The target was a bacterial SCP2 domain-containing protein: MAENVMRLLDRIPAVYAANDSLMRRARRARLTFLLEADQVGRLVTLDCGRLAIRAVSGPMDGWDFALRAKSEAWMDHWKEMPSPDASDILGMARYGRMRIEGNFLPLMQHLQIVKDIVALPRCAA

The starting binder was a nanobody of 118 residues: QVQLVETGGGLVQAGGSLRLSCATSGFPFDVFTMGWYRQAPGKERELVASITSGGDTEYADSVKGRFTISRDNAKNTISLEMNSLKPDDTAVYYCNIAGSNPRSKANWGQGTQVTVSS

This is the structural model for those sequences.
């Protein structure tokens, strides 16, 4: 369940490093955000075009915003052809498949970069 | 230009009820989980209730069964219906996007005072 989601999220740094267009667009972003499935999470840090991922280690961890969903919703988002209610993270929130929490501004300032990063597991083999 | 305007507070006797309202603007309200927070003197802001875009709710243990959060996506508002009020509920109440840093100075409204007398 959540372990499958976490394995796919953990591929993001490698897929990101191979995506020159995304890396160029992201070079000015400075973000830390939580991606969570069924109470298990990963922190994504984006700083000067460098992307890192790690497990949440304790209550002292902080982030700018959080994207929380059930494992099934994440897996649907990563299908080659996601369901209409799982194709876009803002749409997922409107359809009740995702909780979006935290600071509005960093998310909206970098929204397309965040959407592209979150979708990267769709490209992983 | 995020605006969060809380109304509906006041003085009420223990066992009484109040309904708080929060008007929001400047962000896509319908995609964010929203929450009510409260801050008693000398304490940190704490989340008391939250509601997802899809209408799922969560409550702090101290208010379960007494408070009800709701949202109106057509009006970009959230509300908190507070019943069976206790003196311990005395606080300034704030709305915000759930998960907002309670220590941050950014993007908080002025709040609305709720005072519960014995």
């Amino acid at each position: 369940m959540a372990e499958n989601v976490m394995r796919l999220l953990d591929r993001i740094p490698a897929v990101y490093a191979a995506n020159d267009s995304l890396m160029r667009r992201a070079r000015r972003a400075r973000l830390t955000f939580l991606l969570e499935a069924d109470q298990v999470g990963r922190l994504v840090t984006l700083d000067c075009g460098r992307l890192a991922i790690r497990a949440v280690s304790g209550p002292m961890d902080g982030w700018d915003f959080a994207l929380r969903a059930k494992s099934e919703a994440w897996m649907d988002h990563w299908k080659e052809m996601p369901s209409p209610d799982a194709s876009d993270i803002l749409g997922m929130a409107r359809y009740g498949r995702m909780r979006i929490e935290g600071n509005f501004l960093p998310l909206m300032q970098h929204l397309q970069i965040v959407k592209d990063i979150v979708a990267l597991p769709r490209c992983a083999a | 230009q995020v605006q969060l305007v809380e109304t509906g507070g006041g003085l009420v006797q223990a066992g009484g009820s109040l309904r708080l309202s929060c008007a929001t603007s400047g962000f896509p309200f319908d995609v964010f989980t929203m929450g009510w927070y409260r801050q008693a003197p000398g304490k940190e802001r704490e989340l008391v209730a939250s509601i997802t875009s899809g209408g799922d709710t969560e409550y702090a243990d101290s208010v379960k069964g007494r408070f009800t959060i709701s949202r109106d996506n057509a009006k970009n508002t959230i509300s908190l219906e507070m019943n069976s009020l206790k003196p311990d509920d005395t606080a300034v109440y704030y709305c915000n996007i759930a998960g907002s840093n309670p220590r941050s100075k950014a993007n908080w409204g002025q709040g609305t005072q709720v005072t519960v007398s014995s």

The target site combined a helical surface bearing Leu90, Arg94, Phe104, Leu107 and Met108, a strand from Arg99 to Glu101, and loops around Gly102 and Trp63. The nanobody's CDR1 loop covered the hydrophobic helical residues, CDR2 faced Arg99, and CDR3 lay along Glu101 and Gly102. Numbering ran sequentially along each chain, without an antibody scheme.

All structures and binding outcomes here were predicted by computation, not measured in a laboratory. Each step applied one or more swaps to the best binder so far, called the reference.

The first step, F32L, changed a CDR1 phenylalanine that rested against target Ile100, Phe104 and Leu107. Predicted affinity was far lower, and the variant could not be placed on the target with confidence. Leucine is also hydrophobic, so the patch probably needed the size and flat shape of the ring.

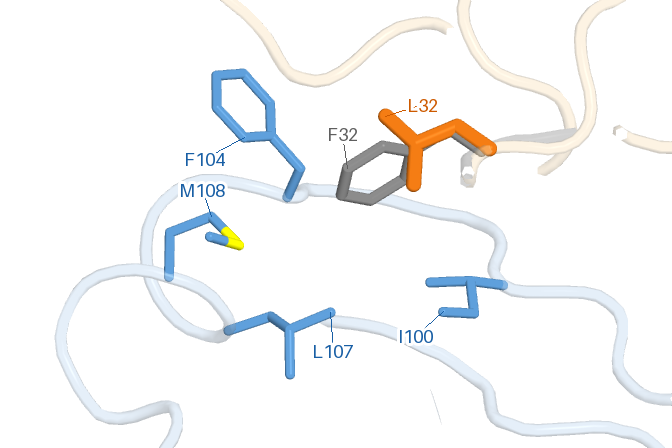
F32L beside target Ile100, Phe104, Leu107 and Met108, with the old side chain gray, the new one orange and target residues blue. Dashes in these pictures mark polar contacts in a single prediction; the text goes by what most predictions agree on, which may be fewer bonds.

F27D replaced another CDR1 ring, one that touched target Phe104. The variant ranked worse and had no reliable binding pose. A carboxylate is costly to strip of water, which may have made it a poor neighbor for an aromatic surface.

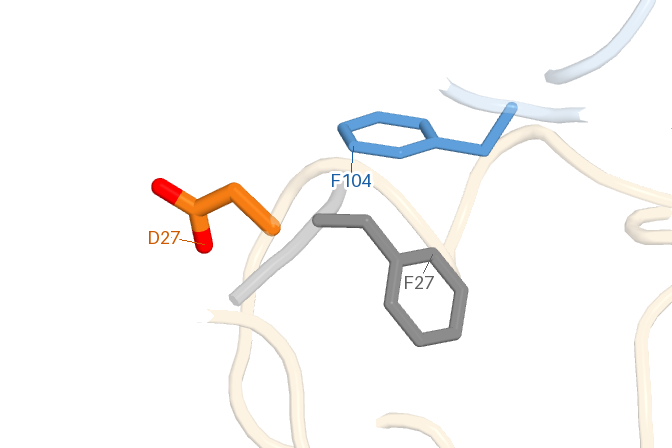
F27D near target Phe104, with the variant laid onto the earlier design's pose.

Next came P28F, at a CDR1 proline lying against target Phe104 and Met108. Computed binding went down, and the arrangement of the complex became uncertain. Phenylalanine may have been too bulky, or the loop may have depended on proline to restrain its backbone.

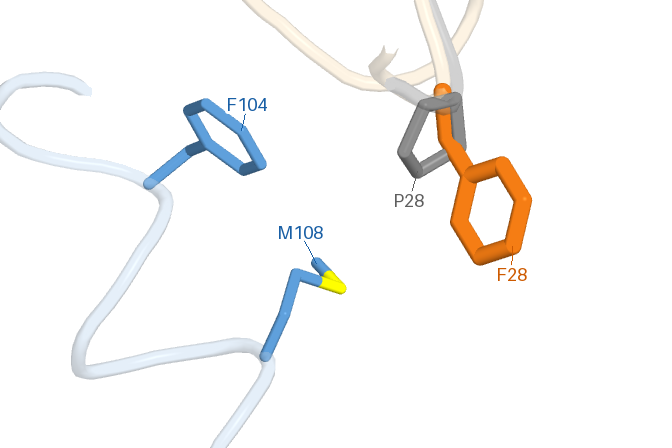
P28F with target Phe104 and Met108.

In CDR3, A98V enlarged an alanine that touched target Glu101 and shared a backbone hydrogen bond with Gly102. This design ranked better and became the reference. Valine kept both interactions, while binder Thr33 stopped packing against Glu101, so the contacts did not explain the gain. One possibility was that valine, which favors an extended backbone, steadied the existing hydrogen bond.

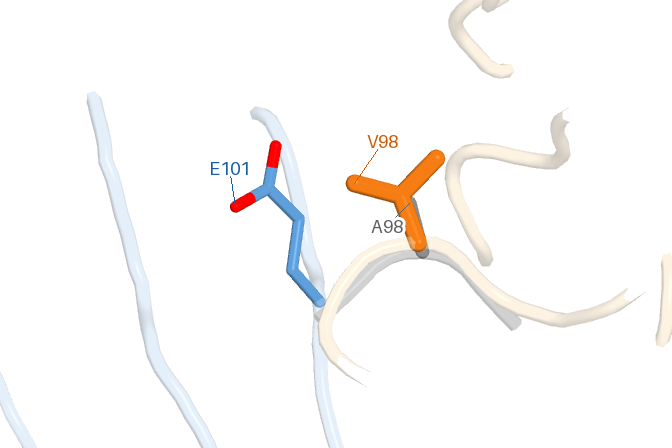
A98V next to target Glu101.

F27T/F32I/G54E altered two loops at once. In CDR1, Phe27 touched target Phe104, and Phe32 touched Ile100, Phe104 and Leu107; in CDR2, Gly54 only grazed target Ala93, Arg94 and Gly96. Computed binding went down sharply, with no dependable pose. Losing both rings was a plausible cause, given the earlier swaps at those positions, but their share could not be separated from that of the new glutamate.

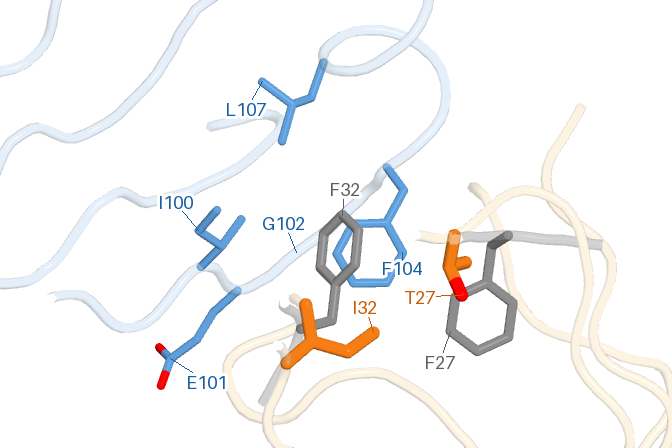
F32I and F27T with target Ile100, Glu101, Gly102, Phe104 and Leu107.

T52D/N101S/A106R changed Thr52 of CDR2, which leaned on target Arg99, along with Asn101 and Ala106 of CDR3, neither in lasting contact with the target. Predicted affinity was higher, and all three swaps were carried forward.

Binder Asp52 kept the packing on Arg99 and added a salt bridge. Ser101 settled against target Trp63 and hydrogen-bonded to its backbone, whereas Arg106 merely brushed target Asn103. Binder Ser100 also reached target Glu101, and binder Lys105 formed a backbone hydrogen bond with Asn103. Both charge pairing and a closer CDR3 fit could have helped, though no single swap could be credited.

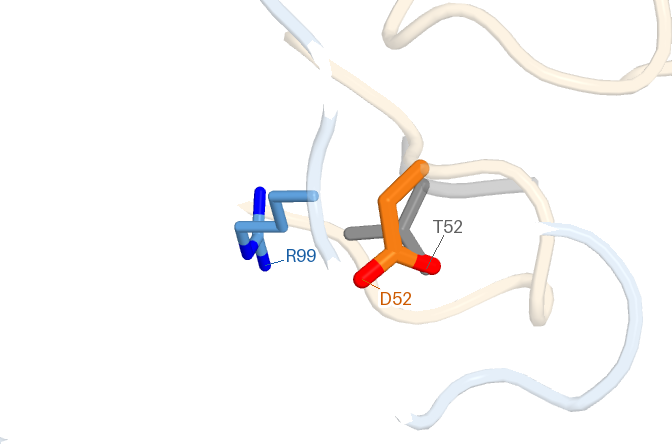
T52D facing target Arg99.

D30L removed the charge from a CDR1 aspartate that both packed against target Arg94 and formed a salt bridge with it. The design ranked worse than the reference. Leucine preserved the packing without the bridge, and the bond from binder Lys105 to target Asn103 also disappeared. Nonpolar contact apparently did not make up for the charge pair.

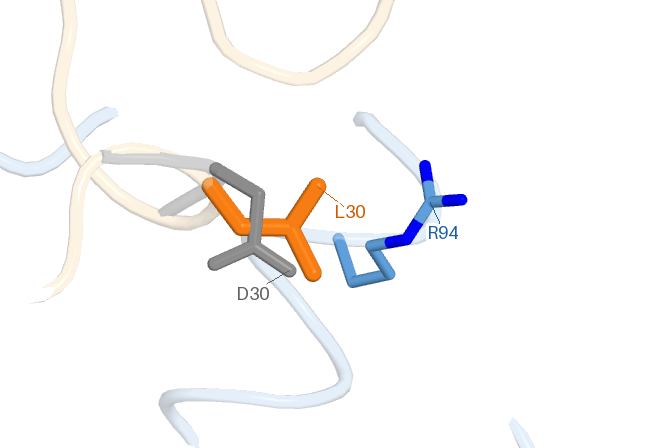
D30L alongside target Arg94.

S104K lengthened a CDR3 serine in light contact with target Trp63, Asp64, Gly102 and Asn103. Predicted affinity was much lower. The lysine found no stable partner, and binder Lys105 again lost its bond to Asn103. A long, charged side chain may have kept this part of the loop from lying close to the target.

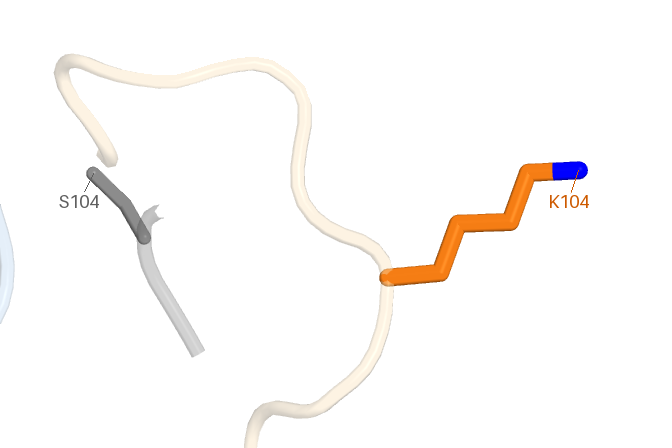
S104K, with the old binder laid onto the new pose and no target residue near enough to draw.

With D52L, leucine replaced the CDR2 aspartate that lay against target Arg99 and paired with its charge. Computed binding went down. Leucine still touched Arg99 but could not form the salt bridge. Binder Phe32 and Thr33 gained contacts with target Met108 and Arg99, respectively, while binder Asp30 lost its packing on Arg94 and Lys105 its bond to Asn103. The result suggested that an acid suited this position better than a hydrophobic group of similar size.

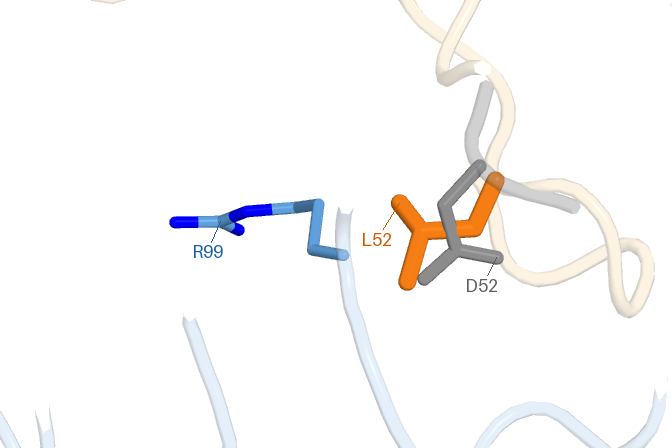
D52L beside target Arg99.

V31S changed a CDR1 valine nestled against target Leu90 and Arg94. The variant ranked far worse, and no trustworthy pose emerged. Valine had probably shielded the leucine and the hydrocarbon stem of the arginine from water, which a small, polar serine would do poorly.

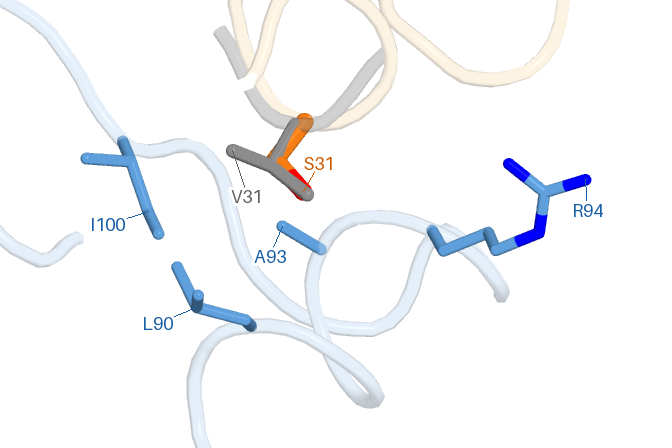
V31S among target Leu90, Ala93, Arg94 and Ile100.

G99N added a side chain to a CDR3 glycine that only skimmed target Gly102. Computed binding went up by a large margin, making this the new reference. Asn99 packed against Gly102, binder Pro102 gained contacts with target Pro59 and Asp61, and binder Pro28 regained one with Phe104. In exchange, binder Asp30 lost its packing on Arg94, Ser100 its packing on Glu101, and Lys105 its bond to Asn103. Such scattered changes suggested that replacing a flexible glycine had helped CDR3 adopt a better-fitting shape.

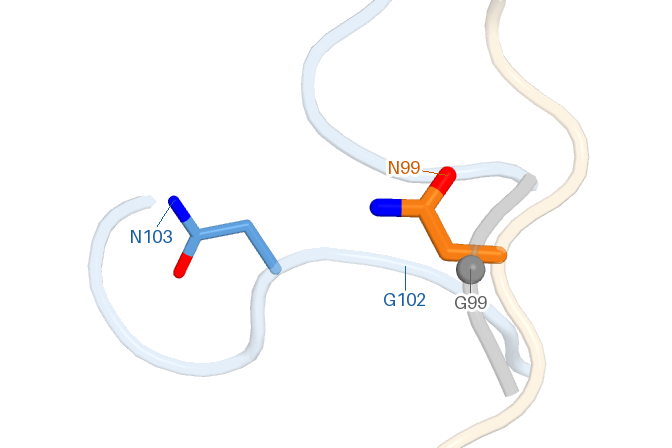
G99N with target Gly102 and Asn103.

I97V trimmed one carbon from a CDR3 isoleucine that, in this reference, rested on target Phe104. Predicted affinity was lower. Valine touched target Gly102 instead, and was likely too short to reach the ring.

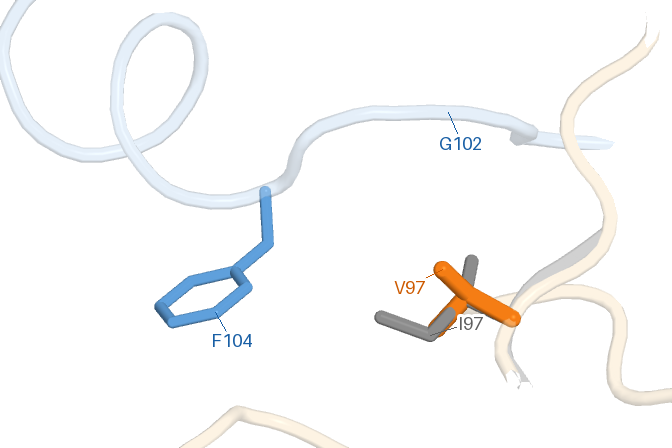
I97V near target Gly102 and Phe104.

T33A changed a CDR1 threonine that hydrogen-bonded to the backbone of target Ile100 through both its main chain and its side chain. The ranking was about the same, and the reference was kept. Alanine retained the main-chain bond and touched target Arg99. Binder Ser50 and Ser100 gained hydrogen bonds to Arg99 and Glu101, respectively, while binder Asp52 and Glu58 lost their salt bridges to Arg99. These gains and losses may have roughly canceled.

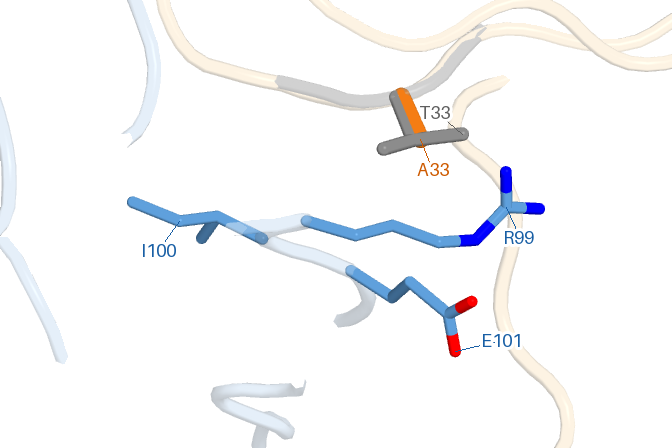
T33A along target Arg99, Ile100 and Glu101.

D52K reversed the charge of the CDR2 aspartate, which in the reference still met target Arg99 through packing and a salt bridge. Computed binding went down steeply. Lysine remained against Arg99 without the bridge. Repulsion between positive charges would explain why it cost more than neutral leucine had, although that swap was made on an earlier reference.

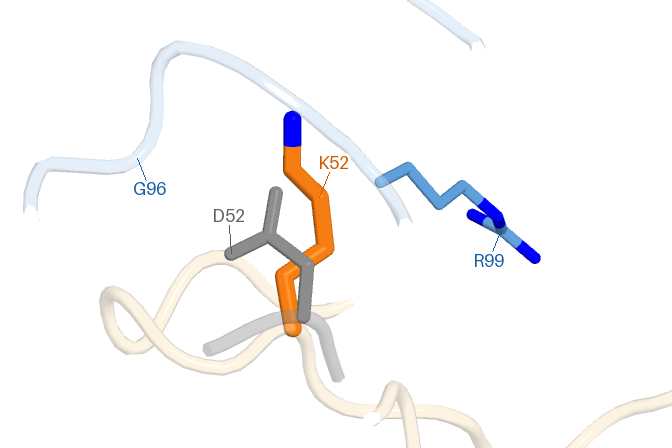
D52K with target Gly96 and Arg99.

F27L/D30Y/F32W changed three CDR1 residues: Phe27, which touched target Phe104; Asp30, salt-bridged to target Arg94; and Phe32, set against target Ile100, Phe104 and Leu107. The design ranked far worse, and its position on the target was uncertain. A lost ring, a lost charge or an oversized tryptophan could each have contributed.

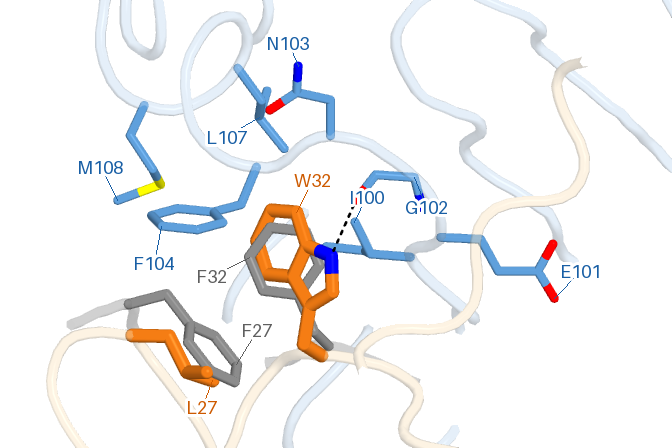
F32W and F27L with target residues including Ile100, Phe104, Leu107 and Met108.

The best design overall carried T52D/A98V/G99N/N101S/A106R. It ranked far better than the start, and its interface was predicted with confidence.

Its sequence was: QVQLVETGGGLVQAGGSLRLSCATSGFPFDVFTMGWYRQAPGKERELVASIDSGGDTEYADSVKGRFTISRDNAKNTISLEMNSLKPDDTAVYYCNIVNSSPRSKRNWGQGTQVTVSS

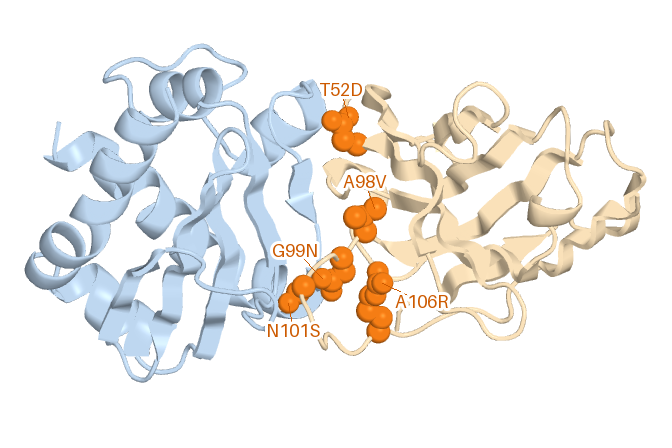
The final complex, with the target pale blue, the binder pale orange and side chains that differ from the start as orange spheres.

Taken together, the predictions favored a binder with closely fitted hydrophobic side chains over the target's helices. Binder Val2, Phe27, Pro28, Phe32 and Ile97 gathered around target Phe104, while binder Val31 covered Leu90. Shape appeared to matter as well as hydrophobicity, since even nonpolar replacements at positions 28, 32 and 97 ranked worse.

Beside this core, the predictions favored acids opposite the target's arginines: binder Asp30 at Arg94, and Asp52 at Arg99, joined by the untested Glu58. Binder positions 33 and 98 supplied backbone hydrogen bonds to target Ile100 and Gly102, with threonine or alanine acceptable at 33 and valine preferred to alanine at 98. Further along CDR3, asparagine was strongly favored over glycine at 99, and Ser101, Pro102 and Arg103 extended the modeled interface onto the target loop from Pro59 to Trp63. The binder changes to avoid, on these predictions, were polar swaps in the hydrophobic core, loss of the acid at 30 or 52, and lysine at 52 or in place of the small Ser104.